# An antibody Fv against ribosomal protein uS8

The target is bacterial small ribosomal subunit protein uS8: MMTDPISDMLARIRNAALARHDRAEMPHSHVKQHIAAVLKAEGFLDDVRVSEGEGRKTLTLVMRYGRDRASAIDGVRRISAPGRRVYVRFDRIPRVRSGMGISILSTSRGVMTDRQAREQRVGGELLCEVW

The starting Fv, numbered sequentially along each chain, is: VH: EVQLVQSGAEVKKPGSSVKVSCKASGYNFLRFSISWVRQAPGQGLEWMGEIDTQKGKAYYAQKFQGRVTITADESTSTAYMELSSLRSEDTAVYYCARGPFLSDYFLYWGQGTLVTVSS VL: NFMLTQPHSVSESPGKTVTISCTRSSGSITSSNVQWYQQRPGSAPTTVIYRDSIRHSGVPDRFSGSIDSSSNSASLTISGLKTEDEADYYCQSYDSSFKTLVFGGGTKLTVL

Predicted structure:
């Protein structure tokens, strides 16, 4: 709840993928929305939606499945967490699944992938990995 | 915001070829396929083929095998469809559309490119 | 190849509900997902429904998609019809035997 909203987001994503649900829902935040936008642009999600009801914003992720109903997401992992933050320089960002997955970083230029961070030569907080 | 922007209208003679481009933006070009769908005047939609942009491998509907070539250029995030040996019945609007690899659905469409084949 | 058969045209008054059918000629309608696209005159198609029943972003709740395995068909239902809904509608599915995407013939919806 208050300990690590990004870990909660990742758990909801993993659970939705395992259960083959069409959607994963969670309380909205700007950082979650930015992470979701990266996931959508990288082909891990079909869509990202924000809705508001009764004074609360909800972030909805539309899960992506292939023709054989396999999830586009095989796994997720939280890297930097409250109590142990992880920062990396752009040239030290590890590859995820030999390039088949991504890392998501919070940088001075925004939330972006490991590829984007290397191209822009910016380091930052290594938030999570998705494959 | 995902955008697919196609090249402009073309007028071609029978027997010639046409190459239509589809420039993609707002997403990782190598994570999604690009399909080509055409629509003759007053007719329905017809799938022509697709390209796996990561592998550069194209797949074609049997009707178009041998006449259509679909390619992609990662450096410009642009897909191309070339149709050869044009006939008057190839007069149509040609659309590009984006879907996941080996997917059966499209969420984004280009604006269309009118190709007119006249003798 | 299988075919997807749609009525050529349907019409209905504003505020009413219309259902556009899409019947698969061979093999089961449930063996592949069904998509629905809207095309207004002079415009590119846009996606309304994909994966049988999922509305694409920005599509009003009055659009819904469903599957009826007993009649081997899919349906697009539009409630609360508005004049802006007047368009051609195409269903589409995947033929795994021929590895091709199949479109229905299209349905012209007129809102009178």
């Amino acid at each position: 709840m208050m300990t690590d909203p990004i870990s909660d987001m990742l758990a909801r994503i993993r659970n939705a993928a395992l259960a083959r649900h069409d959607r994963a829902e969670m309380p909205h935040s700007h950082v979650k929305q930015h992470i979701a936008a990266v996931l959508k642009a990288e082909g891990f999600l079909d869509d990202v939606r924000v809705s508001e009801g009764e004074g609360r914003k909800t972030l909805t992720l539309v899960m992506r499945y292939g023709r054989d109903r396999a999830s586009a997401i095989d796994g997720v992992r939280r890297i930097s967490a409250p109590g142990r933050r992880v920062y990396v320089r752009f040239d030290r960002i590890p590859r995820v699944r030999s390039g088949m997955g991504i890392s998501i970083l919070s940088t001075s230029r925004g939330v972006m992938t490991d590829r984007q961070a290397r191209e822009q030569r910016v380091g930052g907080e290594l938030l999570c990995e998705v494959w | 915001e995902v955008q697919l922007v196609q090249s402009g209208a073309e007028v071609k003679k029978p027997g010639s070829s046409v190459k239509v481009s589809c420039k993609a933006s707002g997403y990782n070009f190598l994570r999604f396929s690009i399909s080509w769908v055409r629509q003759a005047p007053g007719q329905g939609l017809e799938w022509m083929g697709e390209i796996d942009t990561q592998k550069g491998k194209a797949y074609y509907a049997q009707k178009f095998q041998g006449r259509v070539t679909i390619t992609a250029d990662e450096s410009t995030s642009t897909a191309y469809m070339e149709l050869s040996s044009l006939r008057s019945e190839d007069t149509a609007v040609y659309y590009c559309a984006r879907g996941p690899f080996l997917s059966d659905y499209f969420l984004y469409w280009g604006q269309g490119t009118l190709v007119t084949v006249s003798s | 190849n299988f075919m997807l058969t749609q009525p050529h045209s349907v019409s209905e008054s504003p505020g009413k509900t219309v259902t556009i059918s899409c019947t698969r000629s061979s093999g089961s309608i449930t063996s592949s997902n069904v998509q629905w696209y809207q095309q207004r005159p002079g415009s590119a198609p846009t996606t309304v429904i994909y994966r049988d029943s999922i509305r694409h972003s920005g599509v009003p709740d009055r659009f819904s998609g469903s599957i009826d395995s007993s009649s081997n068909s899919a349906s697009l239902t539009i409630s609360g019809l508005k004049t802006e809904d007047e368009a051609d509608y195409y269903c589409q599915s995947y033929d795994s035997s021929f590895k091709t995407l199949v479109f229905g013939g299209g349905t012209k919806l007129t809102v009178l």

The structures and binding effects described here, however plausible, are computed rather than measured.

## Design 1: heavy-chain F101K

Heavy-chain Phe101, in CDR-H3, only grazes target Arg64. The prediction marks F101K as probably a better binder, and it becomes the parent for subsequent mutations.

The lysine makes equally little contact with Arg64, so the contacts do not explain the gain. A polar side chain may simply suit a position where an aromatic ring finds little target surface to cover.

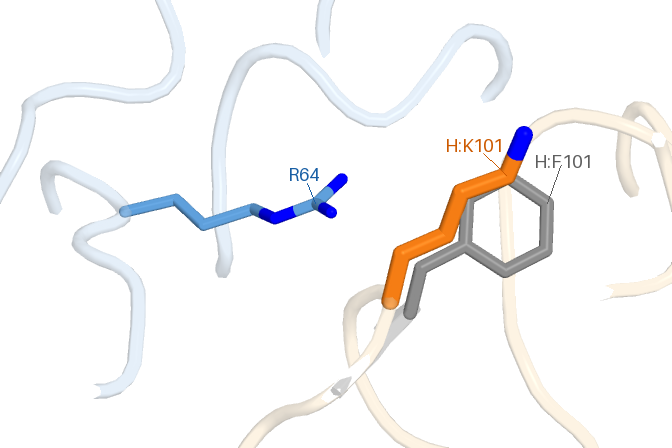
Heavy-chain F101K beside target Arg64, with the old side chain in gray, the new one in orange and the target in blue. The close-ups each come from a single predicted structure, whose polar contacts are dashed; the discussion ignores those that don't recur across predictions.

## Design 2: heavy-chain F32Y/D104A

In the heavy chain, Phe32 of CDR-H1 rests against target Gly43, and Asp104 of CDR-H3 brushes target Arg67. The F32Y/D104A variant shows greatly reduced predicted binding, and the parent stays.

The complex cannot be modelled reliably, leaving no new contacts to interpret. An added hydroxyl might crowd the surface around Gly43, or the lost carboxylate might matter near Arg67, but the two effects cannot be separated.

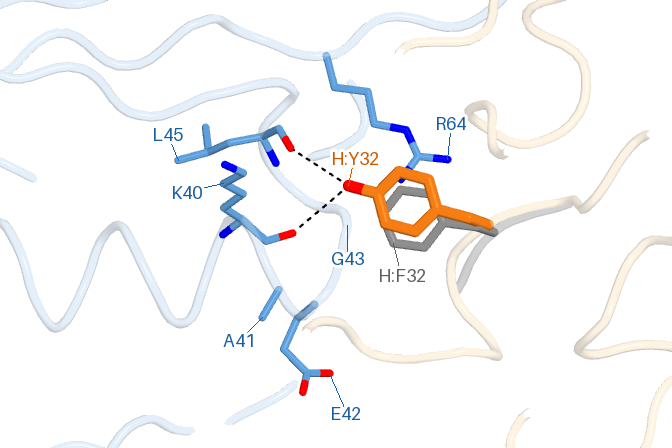
Heavy-chain F32Y with target Lys40, Ala41, Glu42, Gly43, Leu45 and Arg64.

## Design 3: heavy-chain L102F / light-chain S31G

Heavy-chain Leu102, in CDR-H3, hydrogen-bonds through its backbone to target Arg67, while light-chain Ser31, in CDR-L1, just reaches target Arg69. Set against the parent, L102F/S31G is predicted to be a roughly equivalent binder and is not kept.

The phenylalanine only skims Arg67, and the glycine has no lasting contact. Heavy-chain Glu50 loses its salt bridge to Arg67, while heavy-chain Tyr27 gains packing against target Ala41. These changes may offset one another.

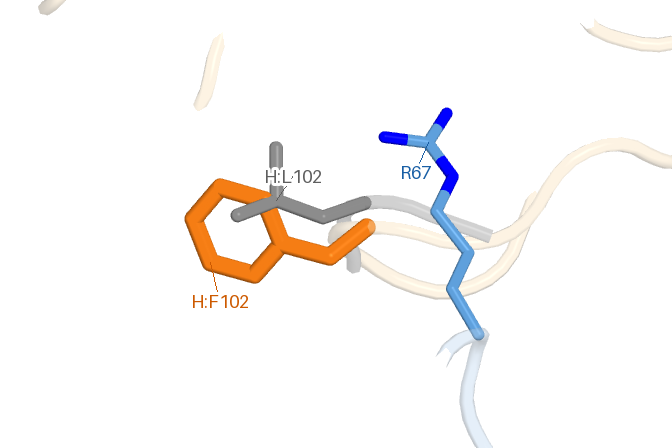
Heavy-chain L102F beside target Arg67.

## Design 4: heavy-chain D52E/L102D

Heavy-chain Asp52, in CDR-H2, has no consistent partner on the target, and heavy-chain Leu102 offers its backbone to target Arg67. In predicted binding, D52E/L102D makes the Fv far superior to the parent, and both mutations are carried forward.

Glu52 still makes no stable contact. Asp102 forms a salt bridge with target Arg64 and a hydrogen bond between its main chain and that of Arg67, and heavy-chain Tyr27 settles against target Ala41. A carboxylate suits this arginine-rich loop, making L102D the likelier contributor, although it is not tested alone.

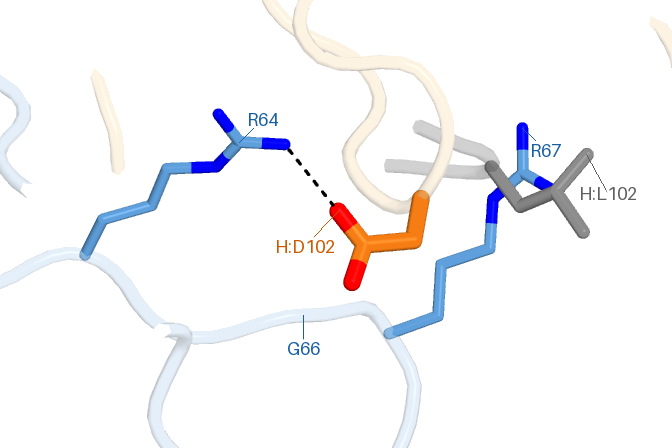
Heavy-chain L102D with target Arg64, Gly66 and Arg67.

## Design 5: heavy-chain D102L / light-chain N33S

Heavy-chain Asp102 pairs with target Arg64 and the backbone of target Arg67, and light-chain Asn33, in CDR-L1, hydrogen-bonds to target Arg69. Here D102L/N33S lowers predicted binding and is set aside.

Leucine preserves the main-chain bond but cannot form the salt bridge, and serine lets go of Arg69. The result fits a preference for an acid at heavy-chain position 102, though either loss could contribute.

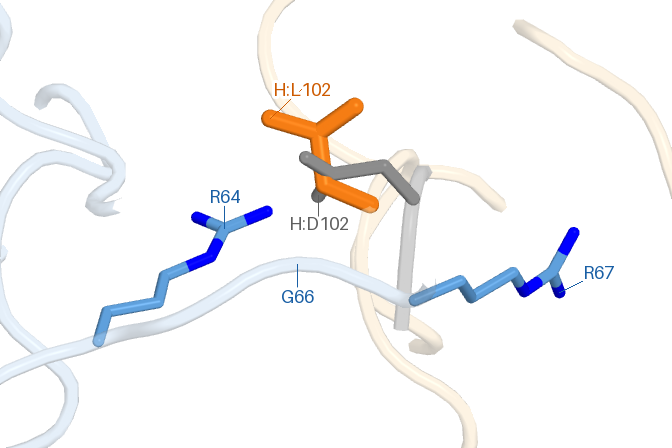
Heavy-chain D102L with target Arg64, Gly66 and Arg67.

## Design 6: heavy-chain G26S/S103W

Heavy-chain Gly26 (CDR-H1) and Ser103 (CDR-H3) make glancing contact with target Ala41 and Arg67, respectively. Next to the parent, G26S/S103W is expected to bind far worse, and it is dropped.

No dependable binding geometry emerges. Both mutations enlarge small residues, so the indole may not fit beside the target loop, or serine may disturb a turn that needs glycine.

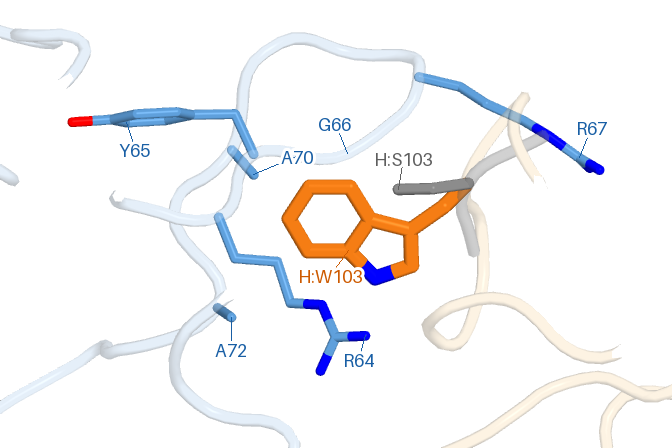
Heavy-chain S103W with target Arg64, Tyr65, Gly66, Arg67, Ala70 and Ala72.

## Design 7: light-chain N33T/R55Q

Light-chain Asn33 hydrogen-bonds to target Arg69, and the backbone of light-chain Arg55, in CDR-L2, bonds to target Arg49. The prediction for N33T/R55Q is a probable improvement in binding, and this design becomes the parent.

Threonine gives up the bond to Arg69 and glutamine retains the one to Arg49, so no new contact accounts for the gain. Removing a positive charge near Arg49 may ease repulsion, but neither mutation can be credited separately.

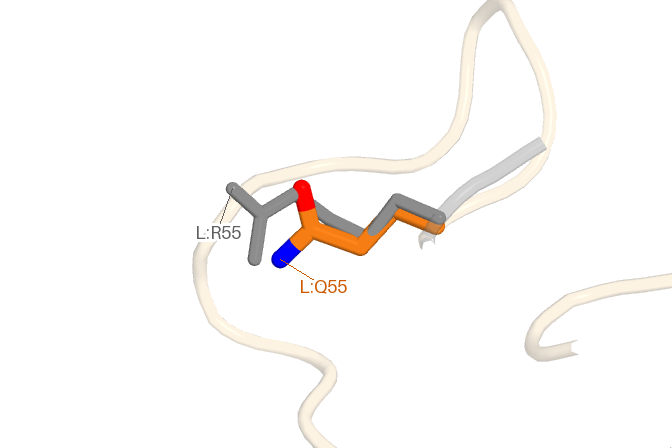
Light-chain R55Q, with no target residue near enough to be drawn.

## Design 8: heavy-chain G26D

Heavy-chain Gly26 lies at the edge of contact with target Ala41. The G26D variant shows sharply reduced binding in the prediction, so the parent is retained.

Aspartate touches Ala41 just as lightly, but its neighbors shift: heavy-chain Tyr27 loses its packing on Ala41, and heavy-chain Asn28 loses its main-chain bond to that residue. Heavy-chain Arg31 gains contact with target Phe44, and heavy-chain Asp102 now bonds to the backbone of target Arg67. Glycine probably permits a CDR-H1 shape that a side chain disrupts.

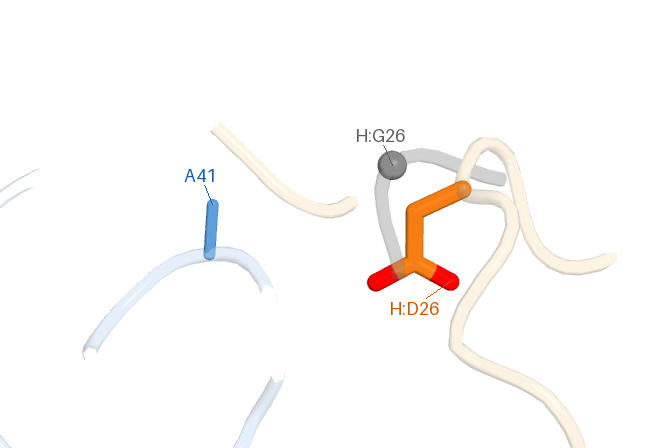
Heavy-chain G26D near target Ala41, with the parent superimposed on the new pose.

## Design 9: heavy-chain D102K / light-chain F98I

In the current parent, heavy-chain Asp102 lies against target Arg67 and bonds to it through the backbone. Light-chain Phe98, in CDR-L3, has no regular target contact. Compared with the parent, D102K/F98I is a weaker predicted binder and is discarded.

Lysine keeps only marginal contact with Arg67, and isoleucine finds no partner. Placing a positive charge beside the target's arginines is the likely cost, although F98I may also matter.

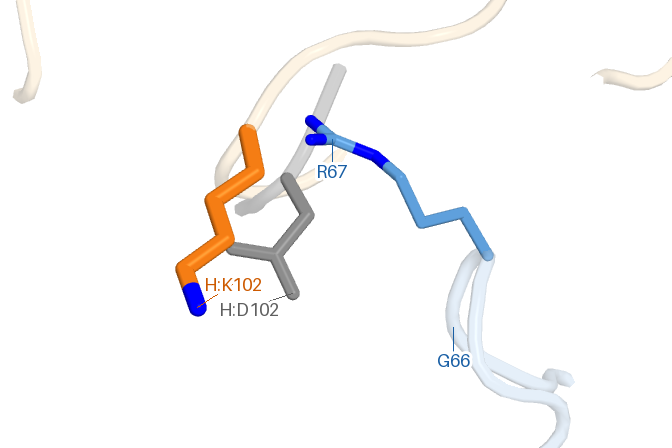
Heavy-chain D102K beside target Gly66 and Arg67.

## Design 10: heavy-chain K101P/D102K

Heavy-chain Lys101 grazes target Arg64, while the adjacent Asp102 packs and hydrogen-bonds with target Arg67. As modelled, K101P/D102K leaves the Fv inferior to the parent in binding, and it is not adopted.

Proline has no persistent target contact, and Lys102 keeps the backbone bond but loses the packing. A second decline with this lysine supports the idea of charge repulsion, though proline could also constrain CDR-H3.

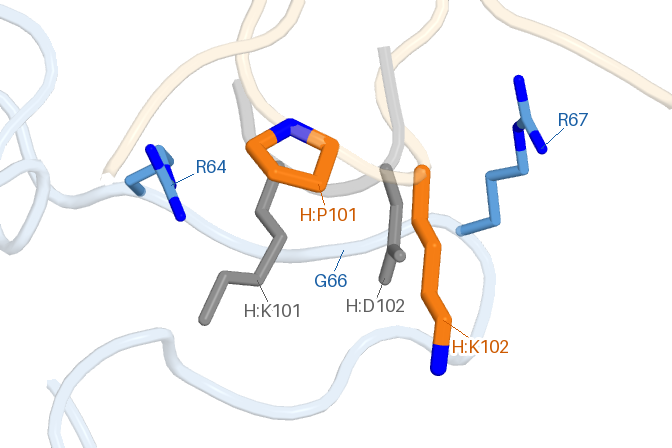
Heavy-chain K101P/D102K with target Arg64, Gly66 and Arg67.

## Design 11: heavy-chain N28H

Heavy-chain Asn28, in CDR-H1, shares a main-chain hydrogen bond with target Ala41 and both packs against and bonds to target Glu42. Here N28H lowers computed binding, and asparagine stays.

Histidine retains these interactions and adds packing with target Arg115, but light-chain Tyr94 loses its hydrogen bond to target Arg67. The larger ring may nudge the whole Fv, gaining a local contact at the expense of a distant one.

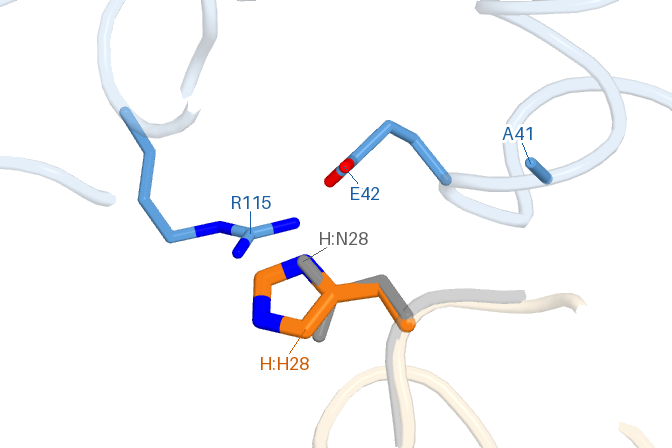
Heavy-chain N28H with target Ala41, Glu42 and Arg115.

## Design 12: light-chain S53K

Light-chain Ser53, in CDR-L2, makes no sustained contact with the target. Next to the parent, the S53K variant is predicted to bind about equally well, and it is not carried forward.

Lysine forms a salt bridge with target Asp22, while heavy-chain Asp102 loses its hydrogen bond and packing with target Arg67. The changes may cancel, or the new ion pair may scarcely repay the cost of shedding water.

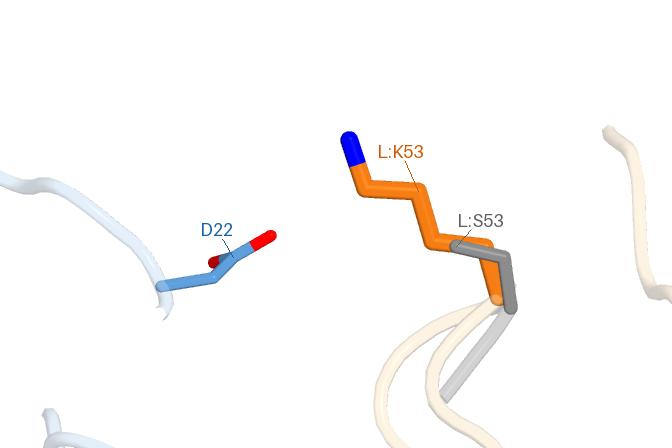
Light-chain S53K beside target Asp22.

## Design 13: light-chain S53K/H56P

Light-chain Ser53 has no target partner, and His56, in the same loop, lightly touches target Arg49. S53K/H56P is expected to make binding inferior to that of the parent, which stays in place.

Lysine again pairs with target Asp22, and proline brushes target Asp47 and Arg49. Since S53K alone is about neutral, H56P is the likely cause. The contacts offer little explanation, but proline may distort the backbone beside light-chain Gln55, which bonds to Arg49.

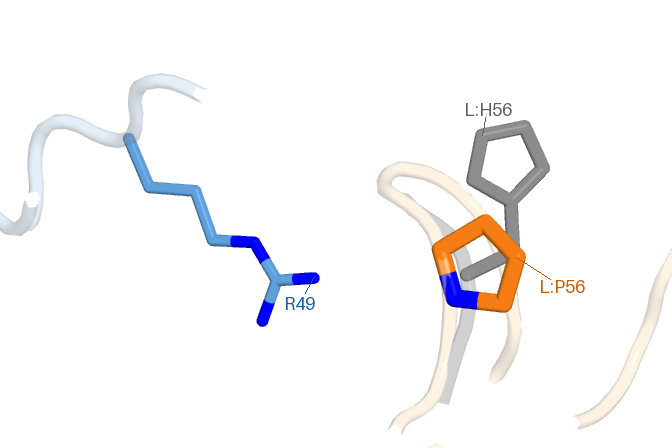
Light-chain H56P beside target Arg49.

## Design 14: heavy-chain G26I

Heavy-chain Gly26, in faint contact with target Ala41, gives way to a branched hydrophobic residue. The prediction rates G26I as probably a much worse binder, and glycine is kept.

Isoleucine makes no stable target contact, and heavy-chain Asn28 again loses its main-chain bond to Ala41. Heavy-chain Arg31 gains contacts with target Phe44 and the Glu42 backbone, while heavy-chain Asp102 loses its packing on target Arg67 and bonds to that residue's backbone instead. Similar damage from aspartate and isoleucine suggests that this position needs glycine's small size or flexibility.

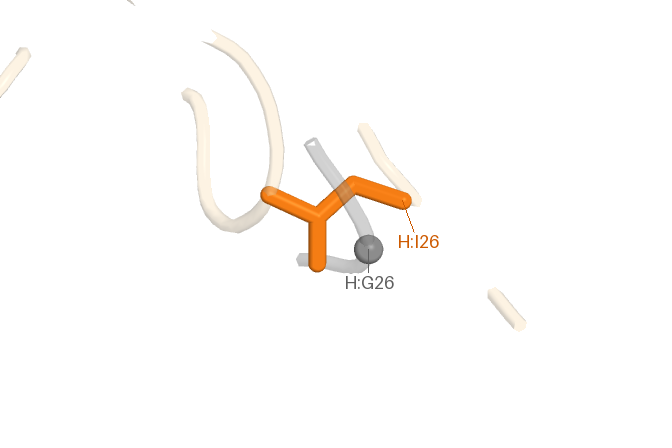
Heavy-chain G26I, with no target residue within drawing distance.

## Design 15: heavy-chain F32D / light-chain T30I

Heavy-chain Phe32 covers target Gly43, whereas light-chain Thr30, in CDR-L1, has no consistent contact. The F32D/T30I variant shows greatly reduced predicted binding and is set aside.

Aspartate trades the packing on Gly43 for a salt bridge with target Arg64, and isoleucine remains unengaged. Heavy-chain Arg31 loses its salt bridge to target Glu42 and settles against target Gly43 and Phe44, while heavy-chain Leu107 meets target Asp46. Target Arg67 loses packing from heavy-chain Asp104 and a hydrogen bond from light-chain Tyr94. An ion pair seems a poor substitute for a ring lying over glycine, although T30I may share the blame.

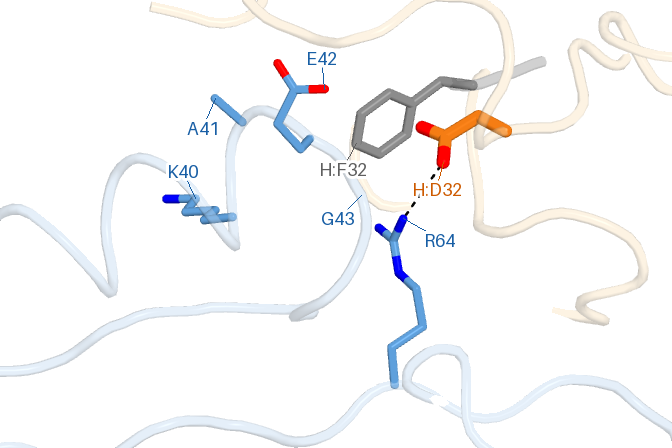
Heavy-chain F32D with target Lys40, Ala41, Glu42, Gly43 and Arg64.

## The resulting Fv

Design 7 is the best overall, carrying heavy-chain D52E/F101K/L102D and light-chain N33T/R55Q. It is predicted to bind far better than the starting Fv, and its interface is modelled with confidence.

Its sequence is: VH: EVQLVQSGAEVKKPGSSVKVSCKASGYNFLRFSISWVRQAPGQGLEWMGEIETQKGKAYYAQKFQGRVTITADESTSTAYMELSSLRSEDTAVYYCARGPKDSDYFLYWGQGTLVTVSS VL: NFMLTQPHSVSESPGKTVTISCTRSSGSITSSTVQWYQQRPGSAPTTVIYRDSIQHSGVPDRFSGSIDSSSNSASLTISGLKTEDEADYYCQSYDSSFKTLVFGGGTKLTVL

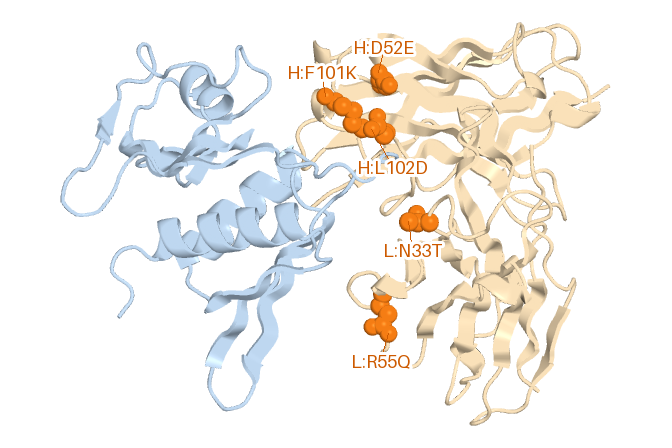
The final complex, with the target in pale blue, the Fv in pale orange and the side chains that differ from the start as orange spheres.

## What uS8 asks of a binder

Around target Ala41, Glu42 and Gly43, the predictions favor an undisturbed CDR-H1. Heavy-chain Gly26 appears to set the loop's shape, Tyr27 and Phe32 supply aromatic packing, the compact Asn28 supplies hydrogen bonds, and Arg31 pairs with target Glu42.

At target Arg64 and Arg67, they favor small polar and acidic side chains at heavy-chain positions 102 to 104, supported by heavy-chain Pro100 and light-chain Tyr94. The final model has a salt bridge from heavy-chain Asp104 to Arg67 but lacks the earlier one from heavy-chain Asp102 to Arg64, so local charge complementarity may matter more than one fixed pair. That preference depends on position, since lysine outperforms phenylalanine at heavy-chain 101.

At target Asp22 and Asp46, the favored design keeps the positive charge of light-chain Arg51, with light-chain Tyr50 and heavy-chain Tyr105 against Asp46. Neutral light-chain Gln55 suffices for the backbone bond to target Arg49.

The predictions argue against replacing heavy-chain Gly26, and against histidine at heavy-chain 28 or proline at light-chain 56. Less certainly, because the mutations come in pairs, they disfavor replacing heavy-chain Phe32 or placing lysine at heavy-chain 102 or tryptophan at heavy-chain 103. They give no reward for an added salt bridge that comes at the cost of established packing and hydrogen bonds.